# Nanobody side chains against a ribonuclease P protein

The target is the protein component of ribonuclease P from Clostridiaceae, part of the enzyme that trims the 5′ ends of precursor tRNAs. The binder is a 122-residue nanobody, numbered sequentially along its chain rather than by an antibody scheme.

Target sequence: MKETLRLRDKKVFGRIYKKGSSLANKYLVLFFMKNDLDVNRVGFIASKKVGKSTVRNRARRLMKESFRKFEIQLEKGYDIVIIARKNIVDVSGNDVDKAMKHALKKSKLLK

Starting design: QVQLVESGGGSVQPGESLRLSCQASGRSFDDLSMAWYRQAPGKQRELVARIYEFGLPIYGDSAWGRFTISRDNTRNTVYLQMTSLNVEDTAVYYCNGRFYDEDDPGKLYDYWGRGTQVTVSS

A model of the two together, with the target as the first chain:
């Protein structure tokens, strides 16, 4: 299947942060960079600034669930890292969906 | 509601270093995305570096490898350490603080300092 793969490699994260493109909104920061593959790879990050481990796990889950809703509409061949901002802990999945769509559309990752 | 005051500019020779500082006053510095921009004569203002509240820096093309952005939330201050300066780095450097709208997550607001001059000449 041509589904999005998970990124967990810290070296790849660092490269994307340094050389990739980024876009931010109130709830998340989206970093992206063209890869040499025919699939997308995605990582979800919540730092200690978001909260304790249960709060961070919820933030990652909200972003992951939201991202899946747009996956079929995505351009292929990108490494993507999505970082939760502190304010994400206060909002619903619907608010995260709006922020996710905004970031993906403005980054031209949506077809 | 946020005021930004830059300092540390001046004249230096090529190859030298400078450290810019920007002190913020007003509201929650910890919630701001902070950045340095610059504008050389006859050119558009460009991003030099940004640092998010969670500490991650990003750099514009002109700054990569030579400049380091950092923030000290206890002093409400953002810094730009510039090394290996050359004549093309001559510009006014502006501190920026960025908020996002409460009701529209894609809408942003920028606060700007007045700028500090950096001049690199032999």
């Amino acid at each position: 299947m041509k589904e999005t793969l998970r990124l967990r490699d810290k070296k790849v994260f660092g490269r994307i942060y340094k050389k990739g493109s980024s876009l931010a909104n109130k709830y998340l920061v989206l970093f992206f960079m063209k890869n040499d593959l025919d699939v997308n790879r995605v990582g979800f990050i919540a730092s200690k600034k978001v909260g304790k481990s249960t709060v961070r796990n919820r933030a990652r889950r909200l972003m992951k669930e939201s991202f899946r809703k747009f996956e079929i509409q995505l351009e292929k061949g990108y490494d993507i890292v999505i970082i939760a901002r502190k304010n994400i802990v206060d909002v619903s999945g619907n608010d995260v969906d709006k922020a996710m769509k905004h970031a993906l559309k403005k980054s031209k990752l949506l077809k | 509601q946020v005021q930004l005051v830059e300092s540390g500019g001046g004249s230096v020779q090529p190859g030298e270093s400078l450290r810019l500082s920007c002190q913020a006053s007003g509201r929650s510095f910890d919630d701001l995305s902070m950045a340095w921009y610059r504008q050389a004569p006859g050119k558009q203002r460009e991003l030099v570096a940004r640092i998010y509240e969670f500490g991650l820096p990003i750099y514009g093309d002109s700054a990569w490898g030579r400049f380091t952005i950092s923030r000290d939330n206890t002093r409400n201050t953002v810094y730009l350490q510039m090394t290996s300066l050359n004549v093309e780095d001559t510009a006014v450097y502006y501190c920026n603080g960025r908020f996002y709208d409460e009701d529209d997550p894609g809408k942003l607001y920028d606060y700007w300092g007045r700028g500090t001059q950096v001049t690199v000449s032999s």

The site centers on a strand surface formed by the target's A24, V29, F31 and I83, with Y17 on a neighboring helix. Around it lie a loop carrying N25, K26 and Y27 and basic residues including K18, K49, R85, K86 and K98. The nanobody starts with CDR2 on the strands and CDR3 along that loop.

All structures and binding changes here are computed, and none has been confirmed by measurement. Each candidate makes swaps in the nanobody and is compared with the working design, the best one so far.

## S33F+F54W

In CDR1, S33 only grazes the target's R85, while F54 in CDR2 rests against its V29, K49 and I83. The takeaway for this pair is that predicted binding deteriorates sharply.

The candidate has no reliable pose. Both swaps add bulk near the same part of the target, so crowding is plausible, but neither can be singled out.

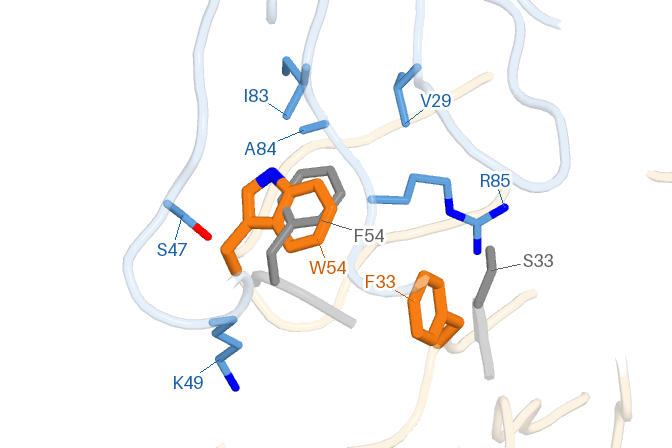
F54W and S33F near the target's V29, K49, I83 and R85, with old side chains gray, new ones orange and target residues blue. In every panel, a dashed line is a polar contact in that particular model; some don't hold up in repeat predictions, and the text doesn't count them.

## P57E

P57 sits in CDR2 and makes no lasting target contact. Predicted binding after P57E is worse than that of the working design.

The pose becomes uncertain, and no lost contact explains why. Proline restricts the backbone and may hold its neighbors L56 and I58 in position against the target.

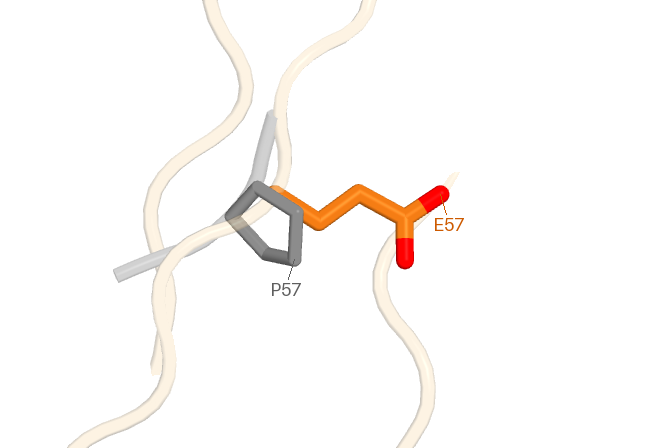
P57E, with no target residue close enough to be drawn.

## F54Y+L56M

F54 covers the target's V29, K49 and I83, and nearby L56 lies against its Y17 and F31. Relative to the working design, modelled binding falls steeply.

No dependable pose emerges. Tyrosine brings a hydroxyl to a largely nonpolar surface, and methionine replaces a branched side chain with a more flexible one. Either could spoil the fit.

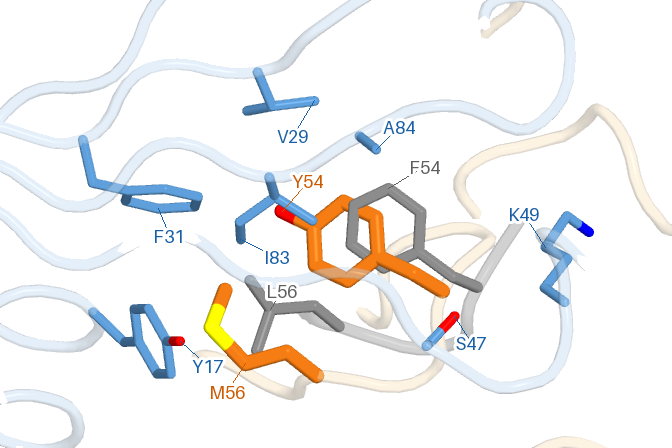
F54Y and L56M near the target's Y17, V29, F31, K49 and I83.

## F54K+Y100H

This candidate changes F54, on the target's hydrophobic strands, and Y100 in CDR3, which touches its A24, N25, K26 and R85. Its computed binding is judged far worse.

The binder cannot be placed with confidence. Lysine puts positive charge near the target's K49, and histidine offers a smaller, more polar ring than tyrosine. Both may cost packing.

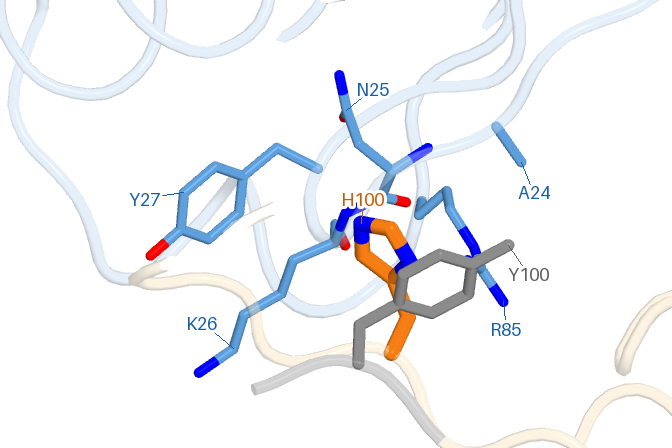
Y100H laid onto the earlier design's pose, near the target's A24, N25, K26, Y27 and R85.

## Y52W+Y100K

Y52 in CDR2 meets the target's A24 and V29, while Y100 lies between its N25–K26 loop and R85. Here the two swaps are predicted to diminish binding greatly.

The model settles on no trustworthy pose. Tryptophan may be too wide for the strand surface, or the target's K26 and R85 may repel the lysine.

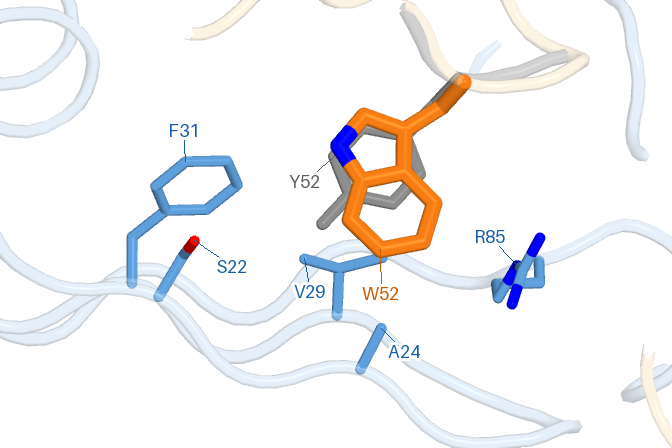
Y52W laid onto the earlier design's pose, near the target's S22, A24, V29, F31 and R85.

## L56F

L56 nestles against the target's aromatic Y17 and F31. The predicted outcome of L56F is a strongly destabilized complex.

This swap alone is enough to leave the pose unresolved. Phenylalanine is also hydrophobic, so the likely problem is shape: a flat, rigid ring may not fit where leucine does.

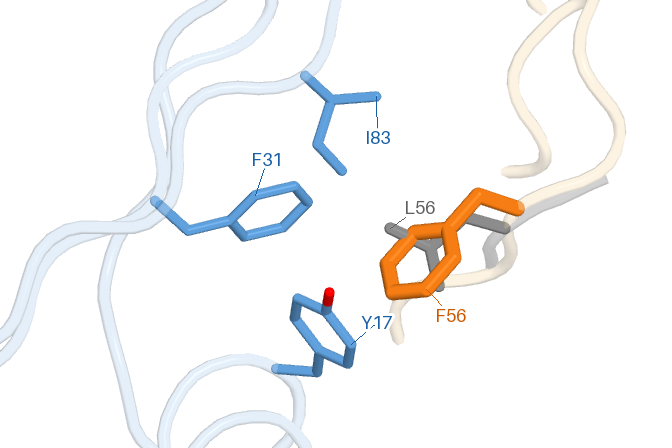
L56F beside the target's Y17, F31 and I83.

## D31E

The binder's D31, in CDR1, just brushes the target's K86. The takeaway is that predicted binding holds about steady.

E31 brushes the target's R85 instead. The binder's D30 gains a salt bridge to K86, and its E53 adds packing against R85 and a hydrogen bond to the K86 backbone, without a clear net benefit. This peripheral position seems to accept either acid, and the working design keeps D31.

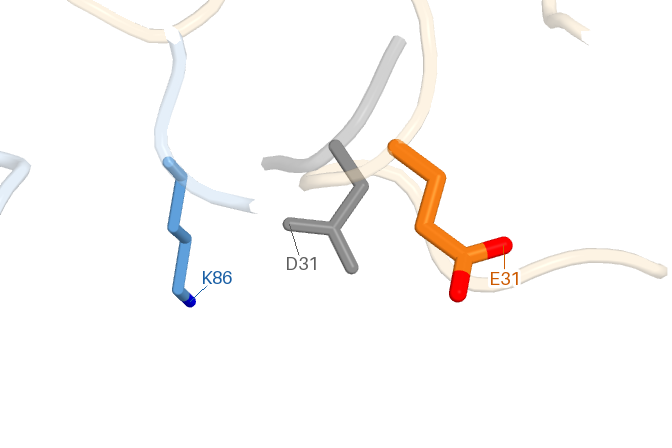
D31E near the target's K86.

## Y52L+L56I

Y52 contacts the target's A24 and V29, and L56 contacts its Y17 and F31. Binding after these swaps is expected to be far worse than that of the working design.

No convincing pose is found. Both replacements are hydrophobic, but one removes a ring and the other moves a branch closer to the backbone. Hydrophobicity alone appears insufficient.

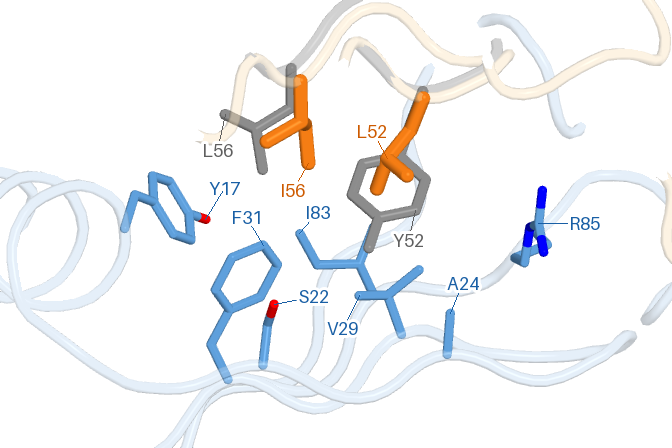
Y52L and L56I laid onto the earlier design's pose, near the target's Y17, A24, V29 and F31.

## G106P

G106 in CDR3 makes only glancing contact with the target's N25 and H102. With proline there, modelled binding deteriorates severely.

The pose is no longer well defined. Proline removes a backbone NH and, directly after the binder's P105, may force the loop into an unsuitable shape.

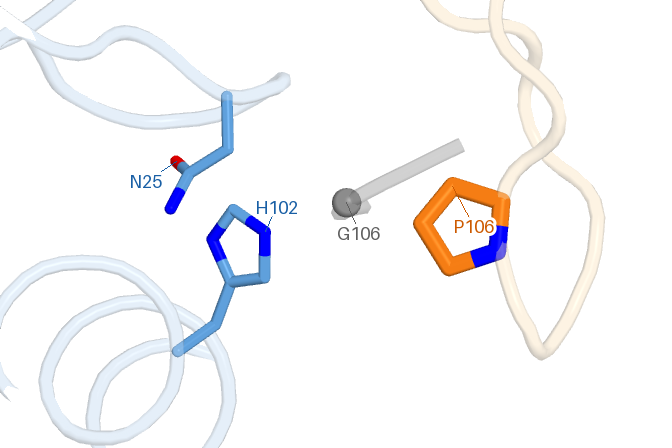
G106P laid onto the earlier design's pose, near the target's N25 and H102.

## G55D+G106V

G55 in CDR2 has no persistent target contact, and G106 skims the target's N25 and H102. This variant's computed binding is judged better, and it becomes the working design.

V106 now packs against H102, while D55 stays out of steady contact. The binder's P105 gains packing with the target's K26 and K98, and D101 gains a backbone hydrogen bond to K26, although Y100 loses its packing with R85. Valine may seat CDR3 without proline's backbone restriction, and aspartate may complement the basic surface from a distance. Their contributions cannot be separated.

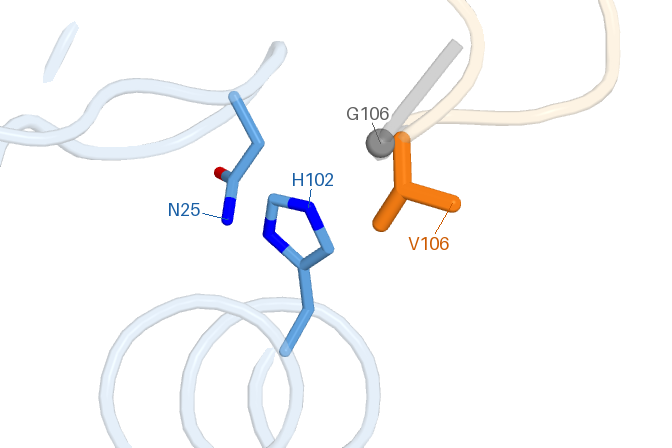
G106V beside the target's N25 and H102.

## S33I+E102R

S33 barely reaches the target's R85, and E102 in CDR3 hydrogen-bonds through its backbone to the target's K26. Here predicted binding is enhanced, and both swaps are carried forward.

I33 packs against R85, plausibly along the nonpolar stem of the arginine. R102 keeps the backbone bond, which needs no particular side chain. The new packing is the visible change, but isoleucine is never tested alone.

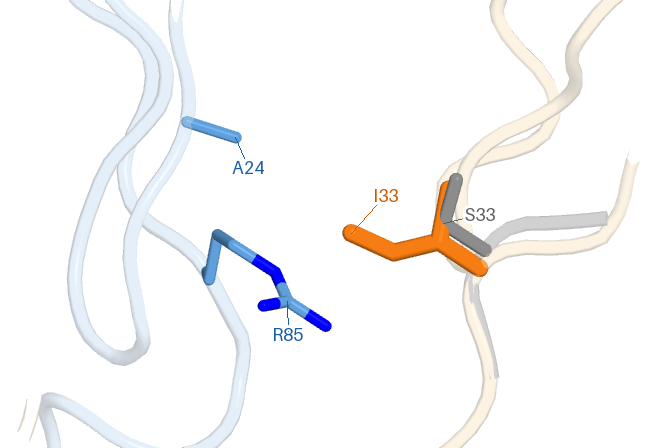
S33I near the target's A24 and R85.

## L108P

L108 in CDR3 has no sustained contact with the target. The modelled outcome of L108P is a more stable complex, so it joins the working design.

P108 makes no steady contact either, though the binder's E53 gains packing against the target's K49. The contacts offer little explanation. Proline may stiffen CDR3 in a shape suited to binding.

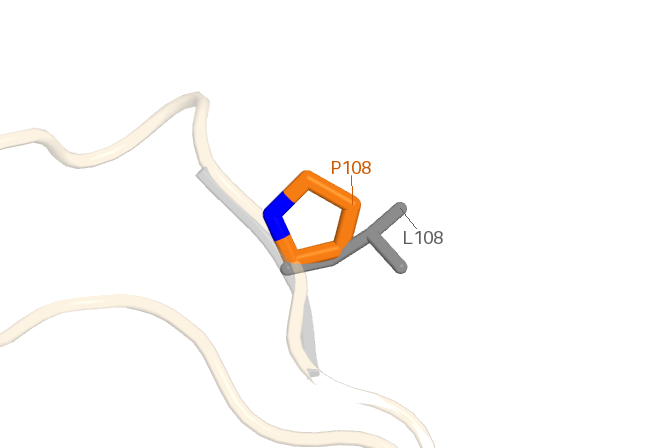
L108P, with no target residue close enough to be drawn.

## P105I+Y109H

P105 lies against the target's K26, Y27 and K98 and shares a backbone hydrogen bond with K26. Y109 has no steady contact. The takeaway is that predicted binding deteriorates.

I105 keeps the hydrogen bond and reaches the target's A99 but stops packing against K26, while H109 remains out of contact. The binder also loses D104's salt bridge to K98 and E53's packing on K49. Removing the proline may loosen the loop.

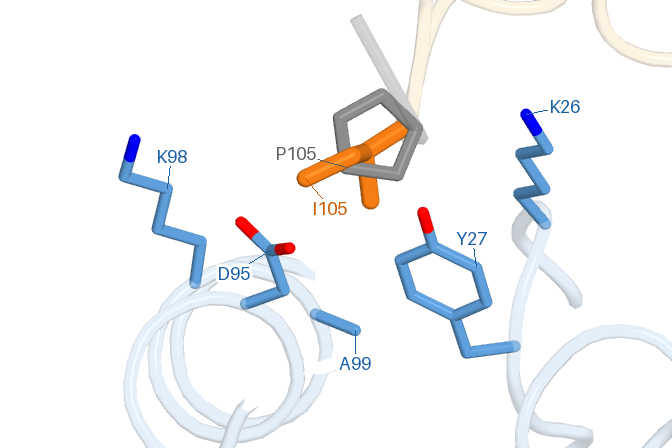
P105I near the target's K26, Y27, D95, K98 and A99.

## P105I+K107R

P105 again starts against the target's K26, Y27 and K98, and K107 has no lasting contact. Computed binding after the pair is worse than that of the working design.

R107 finds no steady partner. I105 reaches the target's D95 and A99, but its packing on K26 and the salt bridge from the binder's D104 to K98 disappear again. The repeated losses suggest the shared swap is responsible.

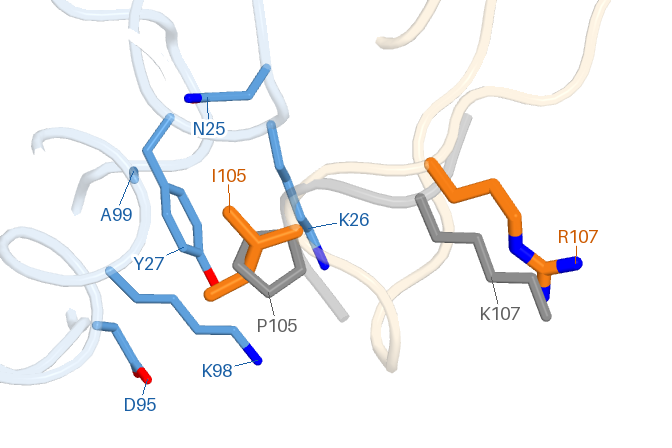
P105I and K107R near the target's N25, K26, Y27, D95, K98 and A99.

## S28L+Y100L

S28 in CDR1 makes no steady contact. Y100 now hydrogen-bonds to the backbone of the target's A24 and packs against its N25 and K26. Relative to the working design, predicted binding drops sharply.

L28 stays out of contact. L100 touches A24 and N25 but loses the hydrogen bond and the K26 packing. Elsewhere, D30 loses its salt bridges to the target's K49 and K86, and E53 its packing on K49. The binder's D31 picks up K86, Y52 reaches the target's F31 and I58 its Y17, evidently without compensating. Losing tyrosine's ring and hydroxyl is the likelier cause, though it is not isolated.

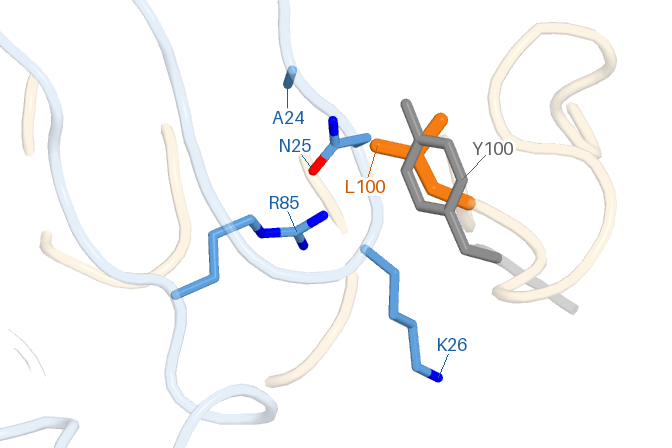
Y100L near the target's A24, N25, K26 and R85.

## S28T+L56A

S28 has no regular partner, whereas L56 sits against the target's Y17 and F31. This variant's modelled binding is judged far worse.

No reliable pose remains. Alanine probably leaves a gap beside the target's rings, consistent with a need for leucine's shape, although threonine may contribute.

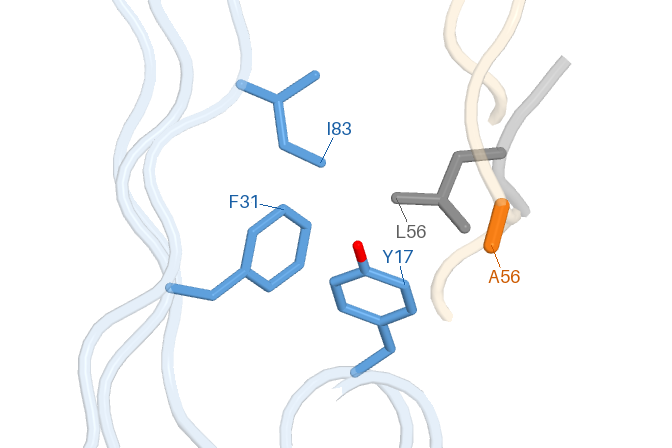
L56A laid onto the earlier design's pose, near the target's Y17, F31 and I83.

## P105I

Here P105, which lies against the target's K26, Y27 and K98, is swapped alone. Binding is predicted to diminish.

I105 keeps the backbone hydrogen bond and adds the target's N25 and A99, but loses packing on K26. The binder's D104–K98 salt bridge to the target and E53's packing on K49 also go. This swap therefore suffices for a loss like those of the earlier pairs, probably because proline shapes the loop for its neighbors.

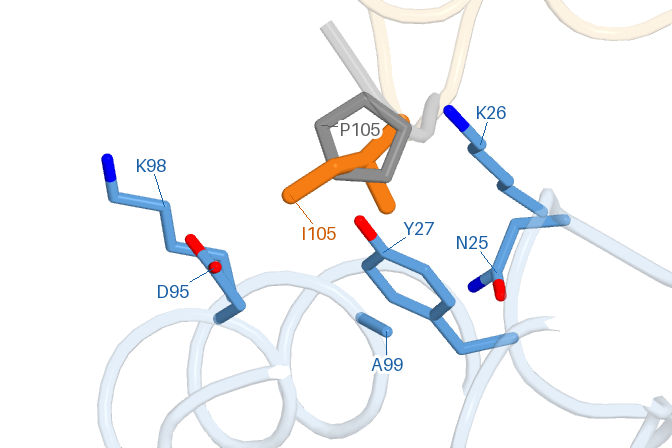
P105I near the target's N25, K26, Y27, D95, K98 and A99.

## What this target wants from a binder

The best design carries S33I+G55D+E102R+G106V+L108P. It is predicted to bind far better than the start, with a confidently modelled interface.

Final design: QVQLVESGGGSVQPGESLRLSCQASGRSFDDLIMAWYRQAPGKQRELVARIYEFDLPIYGDSAWGRFTISRDNTRNTVYLQMTSLNVEDTAVYYCNGRFYDRDDPVKPYDYWGRGTQVTVSS

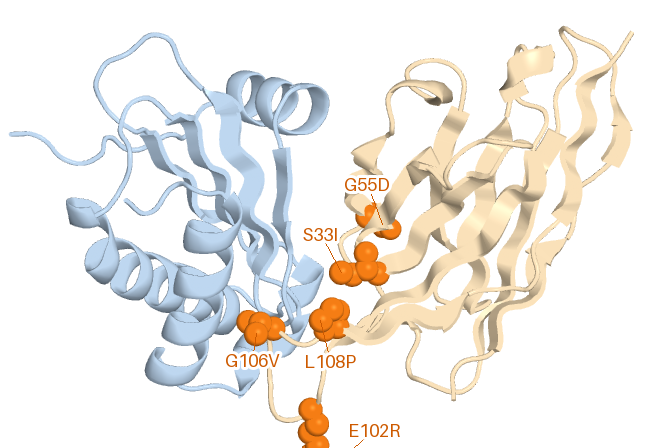
The whole final complex, with the target pale blue, the binder pale orange and side chains that differ from the start as orange spheres.

The predictions favor preserving the hydrophobic face of CDR2: aromatic Y52 and F54 over the target's V29, with F54 also on I83, L56 against Y17 and F31, and I58 on F31. Framework W64 adds packing on the target's K18. Every candidate changing binder position 52, 54 or 56 fares far worse, though only L56F is tested alone.

Around that core, the models favor acids facing basic residues: the binder's D30 with K49 and K86, E53 with R85, and D104 with K98. In CDR3 they favor tyrosine at 100, backbone hydrogen bonds from 101, 102 and 105 to the target's K26, and proline at 105. Branched nonpolar side chains at 33 and 106 pack on the target's R85 and H102, though each arrives with a second swap.

Backbone shape seems to matter even without contact, as proline is favored at binder positions 57 and 108. The predictions argue against proline at 106, against reshaping the CDR2 core or adding positive charge to it, and against giving up Y100 or P105.